A surface rich in serine, threonine and proline gives a binder little obvious grip. Its hydroxyls and exposed backbone groups already hydrogen-bond with water, and its nonpolar side chains are scattered among polar ones. That was the problem posed by a site of strands and loops on the putative protein export protein SecD from Mycobacterium.

The target sequence, which may be a single domain of the protein: MSATAIARLTSAILLGALSCGCHTTQHPAAPTPSSATTSTTPSVAPAPRIAPLPVRPVEKSQPTSPDKCPAVDPVAPAPPANVLVTCDLARTTRYTLGPETTRLELTRVDAPKPLTSDFYQVILTMDPASATAWAAFTAAHPHAHIAFVRDDLVLEAPMIENQVTSGQIALTTQTAQAAAQLAQLAGRPA

The starting minibinder, 65 residues long: QSFEEMIKEIKKKIKKLKKLIKFLSSKKKSDEDYKQVFFNLRNRLQEYERFLKEYLKEMKKKEID

Computed backbone of the complex, before any changes:
């Protein structure tokens, strides 16, 4: 009789219902964080403190591979007065760094911003006193190579071409994953 | 990592850096943010080009011995 035929289709119906969990392309589309923009008025929570950022002179740089990078101990970073031999985050360059010349107080580390599909920038903002000290340092040391260091790793090691008066440092890296790591290390809470 | 792999990787990084520097030059921006990025990228390009020369010299030494 007819009712039996409908019962046999039950399993097929469940299949169809499951594909509806589709809505399928949900979304994918990853829409981003469209909701993230609703907070134009930030909460009053105090901004977290960022650990000061060591700056060391670059005495030497040489090409390397990951197996030639010294081990780092984030719990026991090298003393400020010591020479530090270490690598950058990408482990393509090994540096010999002199003693710390200064530590920069940061007020903000921006989220990574894509410049192209595989290049990112991360902006660090200093407090006013550090911005003044950095402007004086960069004016006094044209063409010096320096490294921004966190946890005994080099975040970037630029040459000073001109005095920096903006109170900001722009770091760059190649992959989205490396950019996220860079921002986390630079913004490490105190 | 063989020298050949390291040379290939550094050449890719050099190519990407040159493309990014060209892109930033074409945006006609002179504000402070782009100046720092541009300087940093040029410095990194110089370092990578020096490293490539060093790798090529090391590879030639291997062939000669």
């Amino acid at each position: 009789m007819s009712a039996t035929a409908i019962a046999r289709l039950t399993s097929a119906i469940l299949l169809g219902a499951l594909s509806c969990g589709c809505h399928t392309t949900q979304h994918p589309a990853a829409p981003t964080p469209s909701s993230a923009t609703t907070s134009t008025t930030p909460s009053v929570a105090p901004a977290p403190r960022i650990a000061p950022l060591p700056v060391r002179p670059v005495e030497k740089s040489q090409p390397t591979s990951p197996d030639k990078c010294p081990a780092v101990d984030p719990v026991a970073p090298a003393p400020p007065a010591n020479v530090l031999v270490t690598c950058d985050l990408a482990r393509t360059t090994r540096y010999t760094l002199g003693p710390e010349t200064t530590r920069l107080e940061l007020t903000r580390v921006d989220a990574p911003k894509p410049l192209t599909s595989d290049f990112y920038q991360v902006i660090l903002t200093m407090d006013p006193a550090s911005a003044t000290a950095w402007a004086a340092f960069t004016a006094a040391h044209p063409h010096a190579h320096i490294a921004f260091v966190r946890d005994d790793l080099v975040l970037e090691a630029p040459m000073i071409e001109n005095q920096v008066t903006s109170g900001q440092i722009a770091l760059t890296t190649q992959t989205a994953q490396a950019a996220a790591q860079l921002a986390q290390l630079a913004g490490r809470p105190a | 990592q063989s020298f050949e792999e390291m040379i290939k990787e550094i050449k890719k990084k050099i190519k990407k850096l040159k493309k990014l520097i060209k892109f930033l030059s074409s945006k006609k921006k002179s504000d402070e943010d782009y100046k720092q990025v541009f300087f940093n990228l040029r410095n990194r390009l110089q370092e990578y080009e020096r490293f490539l020369k060093e790798y090529l010299k090391e590879m030639k030494k291997k062939e000669i011995d």

All structures and outcomes here were computed rather than measured, with each substitution judged by how a structure prediction model rated the interface. A script chose the substitutions and made each on the best design so far, called the parent.

At the start, the binder's first helix touched target T92 and F119. Its second helix supplied most of the interface, reaching from target S166 at one end to P63 at the other.

The first design, R44S, ranked worse than the parent. Binder R44, in the second helix, had only grazed target E156, yet with serine the model could not place the binder confidently. A long, positively charged side chain may have been useful near that glutamate even without close contact.

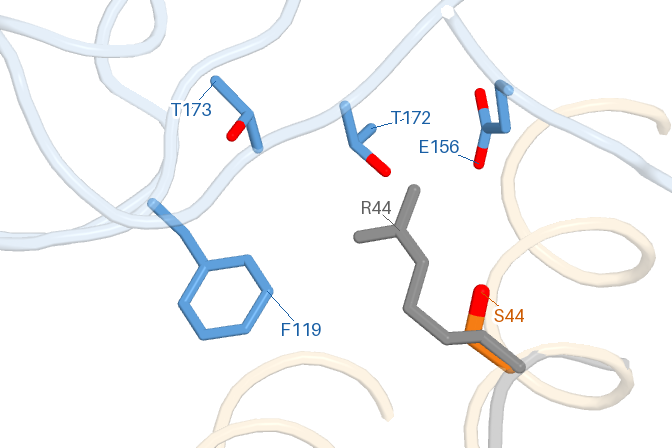
R44S laid onto the parent's pose, with the old side chain in gray, the new one in orange, and target F119, E156, T172 and T173 in blue. These views use one predicted model apiece and draw its polar contacts as dashes; the discussion ignores those that don't recur across predictions.

Predicted binding was reduced by F51Y. The binder's phenylalanine, further along the same helix, had nestled against target S61, Q62, P63 and T93, while the variant had no reliable pose. Tyrosine adds only a hydroxyl, so this spot may have lacked the room or a hydrogen-bond partner for it.

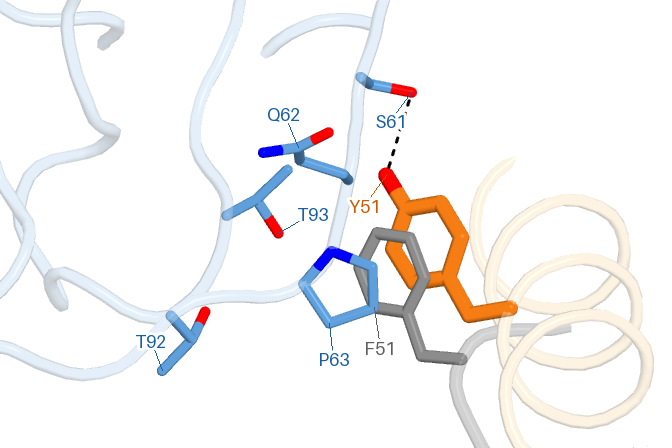
F51Y beside target S61, Q62, P63, T92 and T93.

R50H was computed to be unfavorable. In the parent, this second-helix arginine hydrogen-bonded to both the backbone and the side chain of target S61. Histidine is shorter and usually neutral, and perhaps could not span the gap, although the resulting complex was too uncertain to show this.

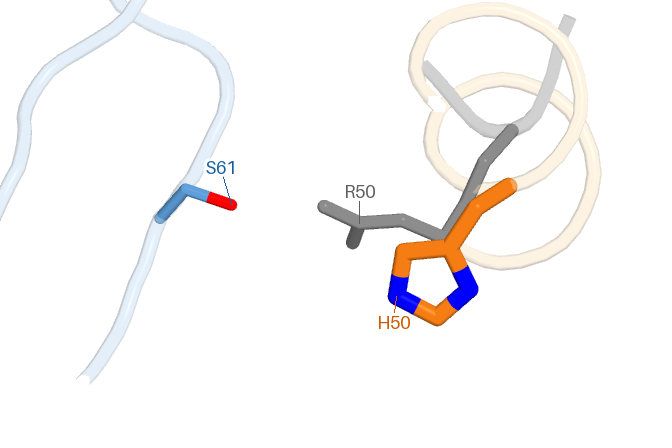
R50H beside target S61.

In the first helix, K13A ranked worse. Binder K13 had rested against target T92, and trimming it to a methyl group left the binder without a convincing placement. The lysine's long hydrocarbon stem plausibly offered packing that alanine could not.

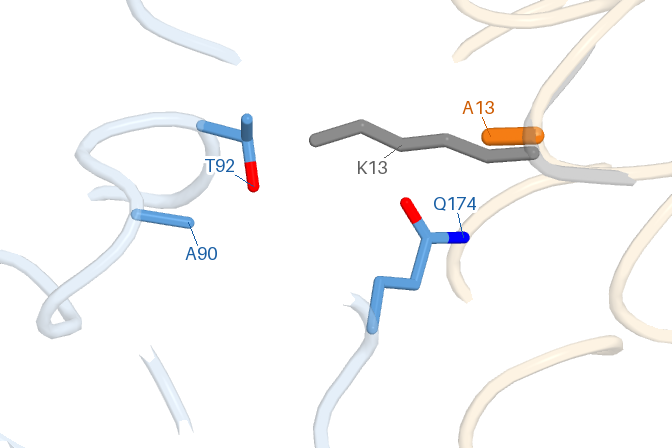
K13A laid onto the parent's pose, near target A90, T92 and Q174.

R50K reduced predicted binding. Lysine preserved the positive charge, but no dependable pose emerged to show whether the bonds to target S61 survived. Taken with the histidine result, this suggested that the position needed arginine's reach and its flat guanidinium group, which can donate hydrogen bonds in several directions.

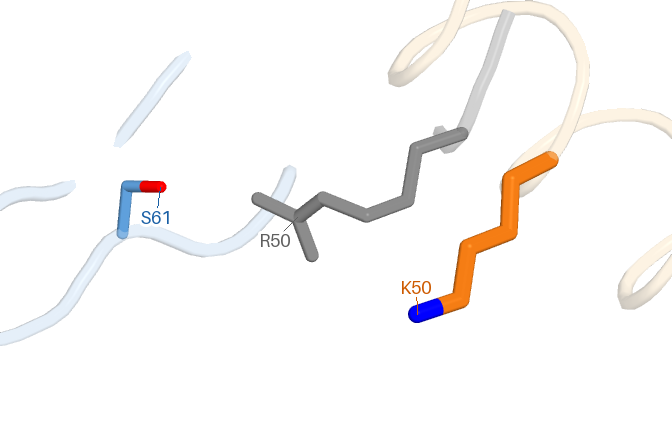
R50K beside target S61.

With K16N, predicted binding was essentially unchanged. The first-helix lysine had lain against target F119, whereas the asparagine merely brushed target Q174. That lysine contact seemed dispensable, but replacing it brought no gain, and the parent was kept.

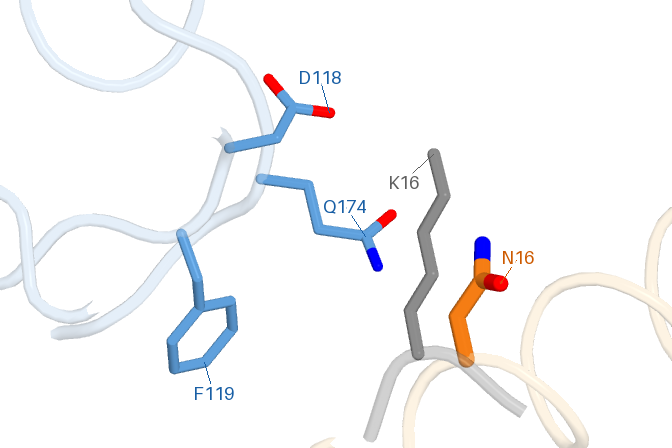
K16N among target D118, F119 and Q174.

The design carrying E47Y ranked worse. Binder E47, a helical turn from R50, had also hydrogen-bonded to target S61. Exchanging its carboxylate for a bulky ring left the binding mode unresolved, possibly because it disturbed the polar arrangement around that serine.

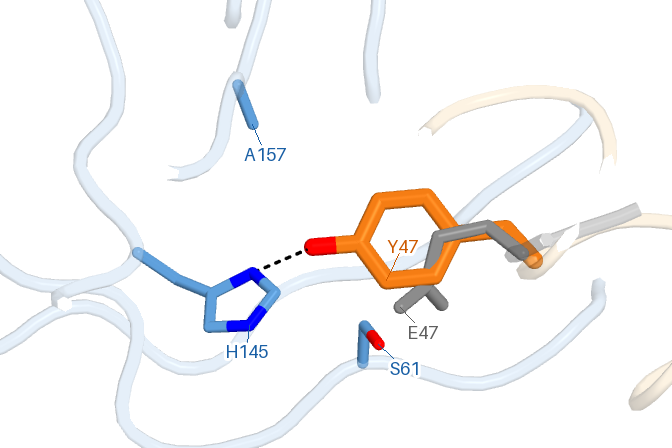
E47Y with target S61, H145 and A157.

Y55W, toward the far end of the second helix, was computed to be unfavorable. The tyrosine had leaned on target P63, a common pairing of an aromatic ring with proline. Tryptophan can pair the same way, but the model found no trustworthy pose, and the contacts did not explain why.

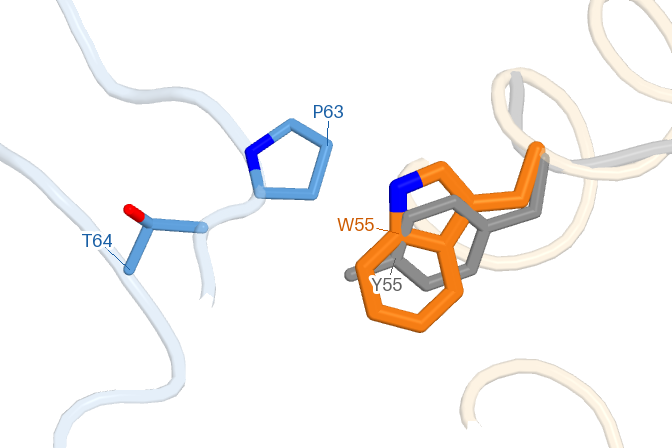
Y55W laid onto the parent's pose, next to target P63 and T64.

The charge reversal R44E ranked worse. It put an acid where the binder's arginine had lightly touched target E156, and the binder's position became uncertain. Repulsion may have contributed, but since neutral serine also fared worse, loss of the arginine was the simpler shared explanation.

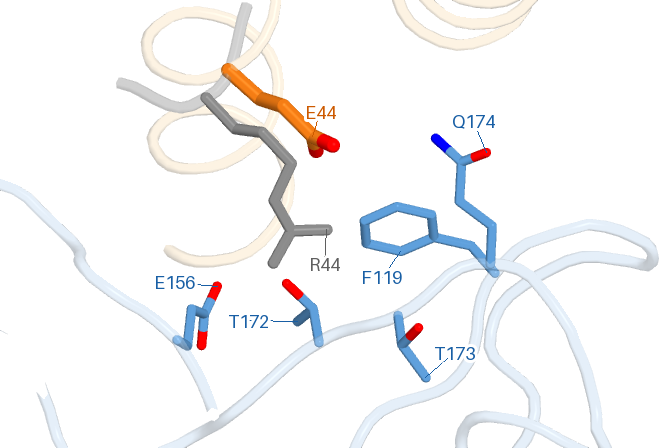
R44E with target F119, E156, T172, T173 and Q174.

Predicted binding fell with Y48F, so the starting design remained the parent. Binder Y48, in the second helix, had made only glancing contact with target T92, yet removing its hydroxyl left no well-defined complex. So slight a contact did not account for the result. The frequent loss of a pose suggested that the starting interface was marginal and easily upset.

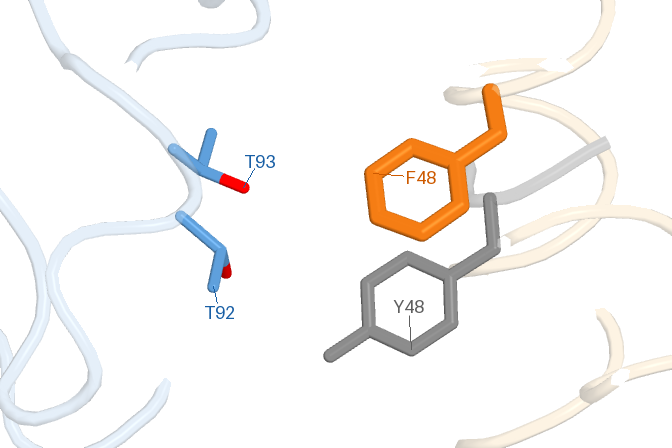
Y48F next to target T92 and T93.

N43F ranked far better and became the new parent. The asparagine, midway along the second helix, had packed against target M159 alone, while the phenylalanine lay against H145, P158 and M159. A histidine ring, a proline ring and a methionine side chain all make good partners for an aromatic face, and phenylalanine probably covered this patch as a small polar amide could not. The binder also shifted its pose, so some of the gain may have arisen elsewhere in the interface.

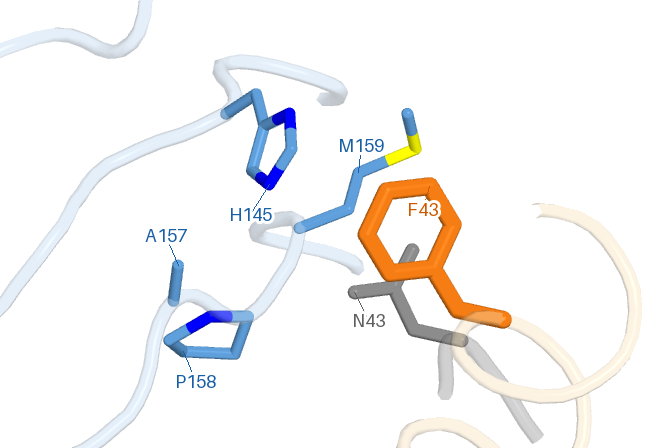
N43F with target H145, A157, P158 and M159.

On that parent, E54Q was computed to be about neutral and was not carried forward. The second-helix glutamate had skimmed target P63, and the glutamine settled against it more fully. Neither the closer contact nor the removal of a charge appeared to matter much there.

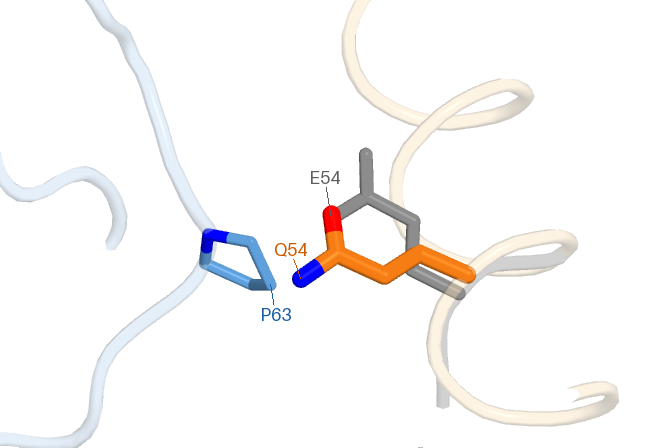
E54Q beside target P63.

F39N improved predicted binding and joined N43F in the parent. Binder F39, a turn from F43, had rested on target M159 and E161. The asparagine gave up M159, stayed against E161 and formed a hydrogen bond to target N162, so a small amide may have better suited this polar stretch of loop.

Contacts also changed further away. Binder E32 gained a hydrogen bond to the backbone of target T165, and binder K16 and L17 regained their packing against target F119 while binder L41 lost its own. The benefit may therefore have reflected a reseating of the helices as well as the new local bond.

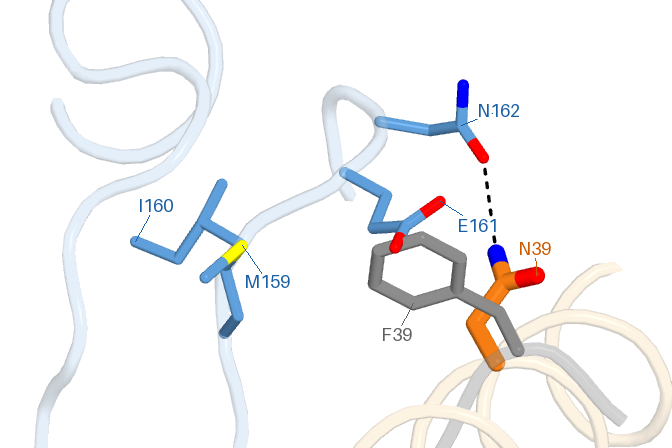
F39N along target M159, I160, E161 and N162.

Q36E ranked worse and was dropped. Binder Q36, early in the second helix, had fitted against target V164 and A170 and hydrogen-bonded to the backbone of Q168 and A170. Glutamate lost those bonds and scarcely reached V164 and A170. The two side chains are similar in shape, but glutamine's amide can both donate and accept hydrogen bonds, whereas a carboxylate only accepts and is costly to bury. That likely made glutamate a poor match for the exposed strand backbone.

Elsewhere, binder Q1 lost contact with target S65, and binder K16 and L17 came away from target F119. New packing of binder Y34 on target L115 and binder L41 on target F119 apparently did not compensate.

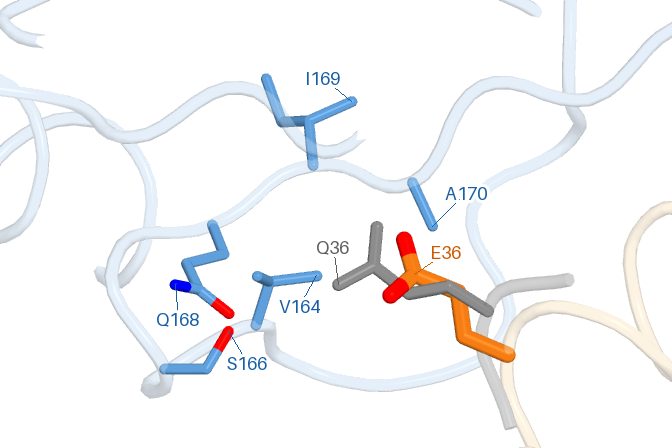
Q36E with target V164, S166, Q168, I169 and A170.

Y55W, now made on the N43F/F39N parent, left predicted binding about the same and was not adopted. Tryptophan lay against target P63 just as tyrosine had. Because the same substitution had been unfavorable in the starting design, its effect seemed to depend on the background, with a better-anchored interface perhaps absorbing a change that a marginal one could not.

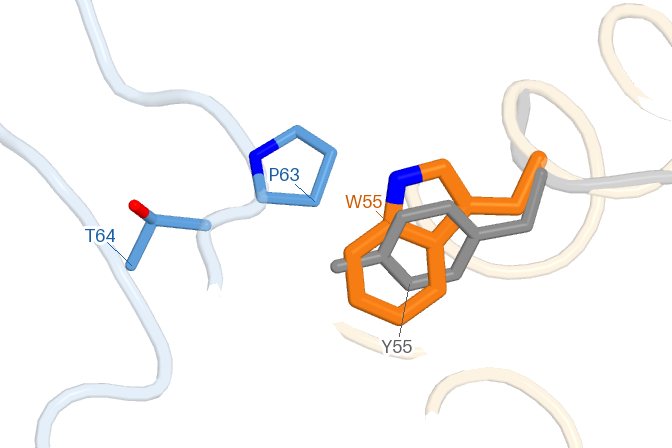
Y55W next to target P63 and T64.

The best design overall was F39N/N43F, which ranked far better than the start and had a confidently predicted interface.

Its sequence: QSFEEMIKEIKKKIKKLKKLIKFLSSKKKSDEDYKQVFNNLRFRLQEYERFLKEYLKEMKKKEID

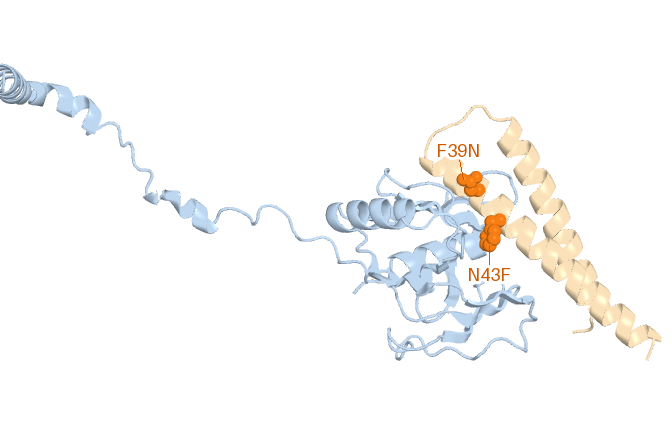
The whole final complex, with the target in pale blue, the binder in pale orange and the side chains changed by F39N/N43F as orange spheres.

For this target, the predictions favored a second helix that matched each patch of the surface in kind. The largest gain came from an aromatic ring at binder position 43, against target H145, P158 and M159. One turn away, at position 39, a small amide able to bond to target N162 was preferred over a ring. Binder position 51 favored phenylalanine over tyrosine beside target P63 and T93, while position 55 accepted either tyrosine or tryptophan in the improved background.

The favored polar residues were those that reached the target's strands: binder Q36 at the backbone of Q168 and A170, binder E47 and R50 at S61, and binder R44, which in the final model formed a salt bridge with E156 and hydrogen bonds with T172. Binder E32 and N40 also bonded to the target backbone, though neither was varied. The first helix added modelled packing through K13 on target T92 and through K16, L17 and L20 on target F119.

The predictions disfavored an acid at binder position 36 or 44, tyrosine at 47, shorter side chains at 13, 44 or 50, and removal of the Y48 hydroxyl, although all but the change at 36 were tested only on the starting design. Overall, they favored aromatic rings on the target's proline-containing patches and well-matched hydrogen-bonding side chains along its polar loops and exposed backbone.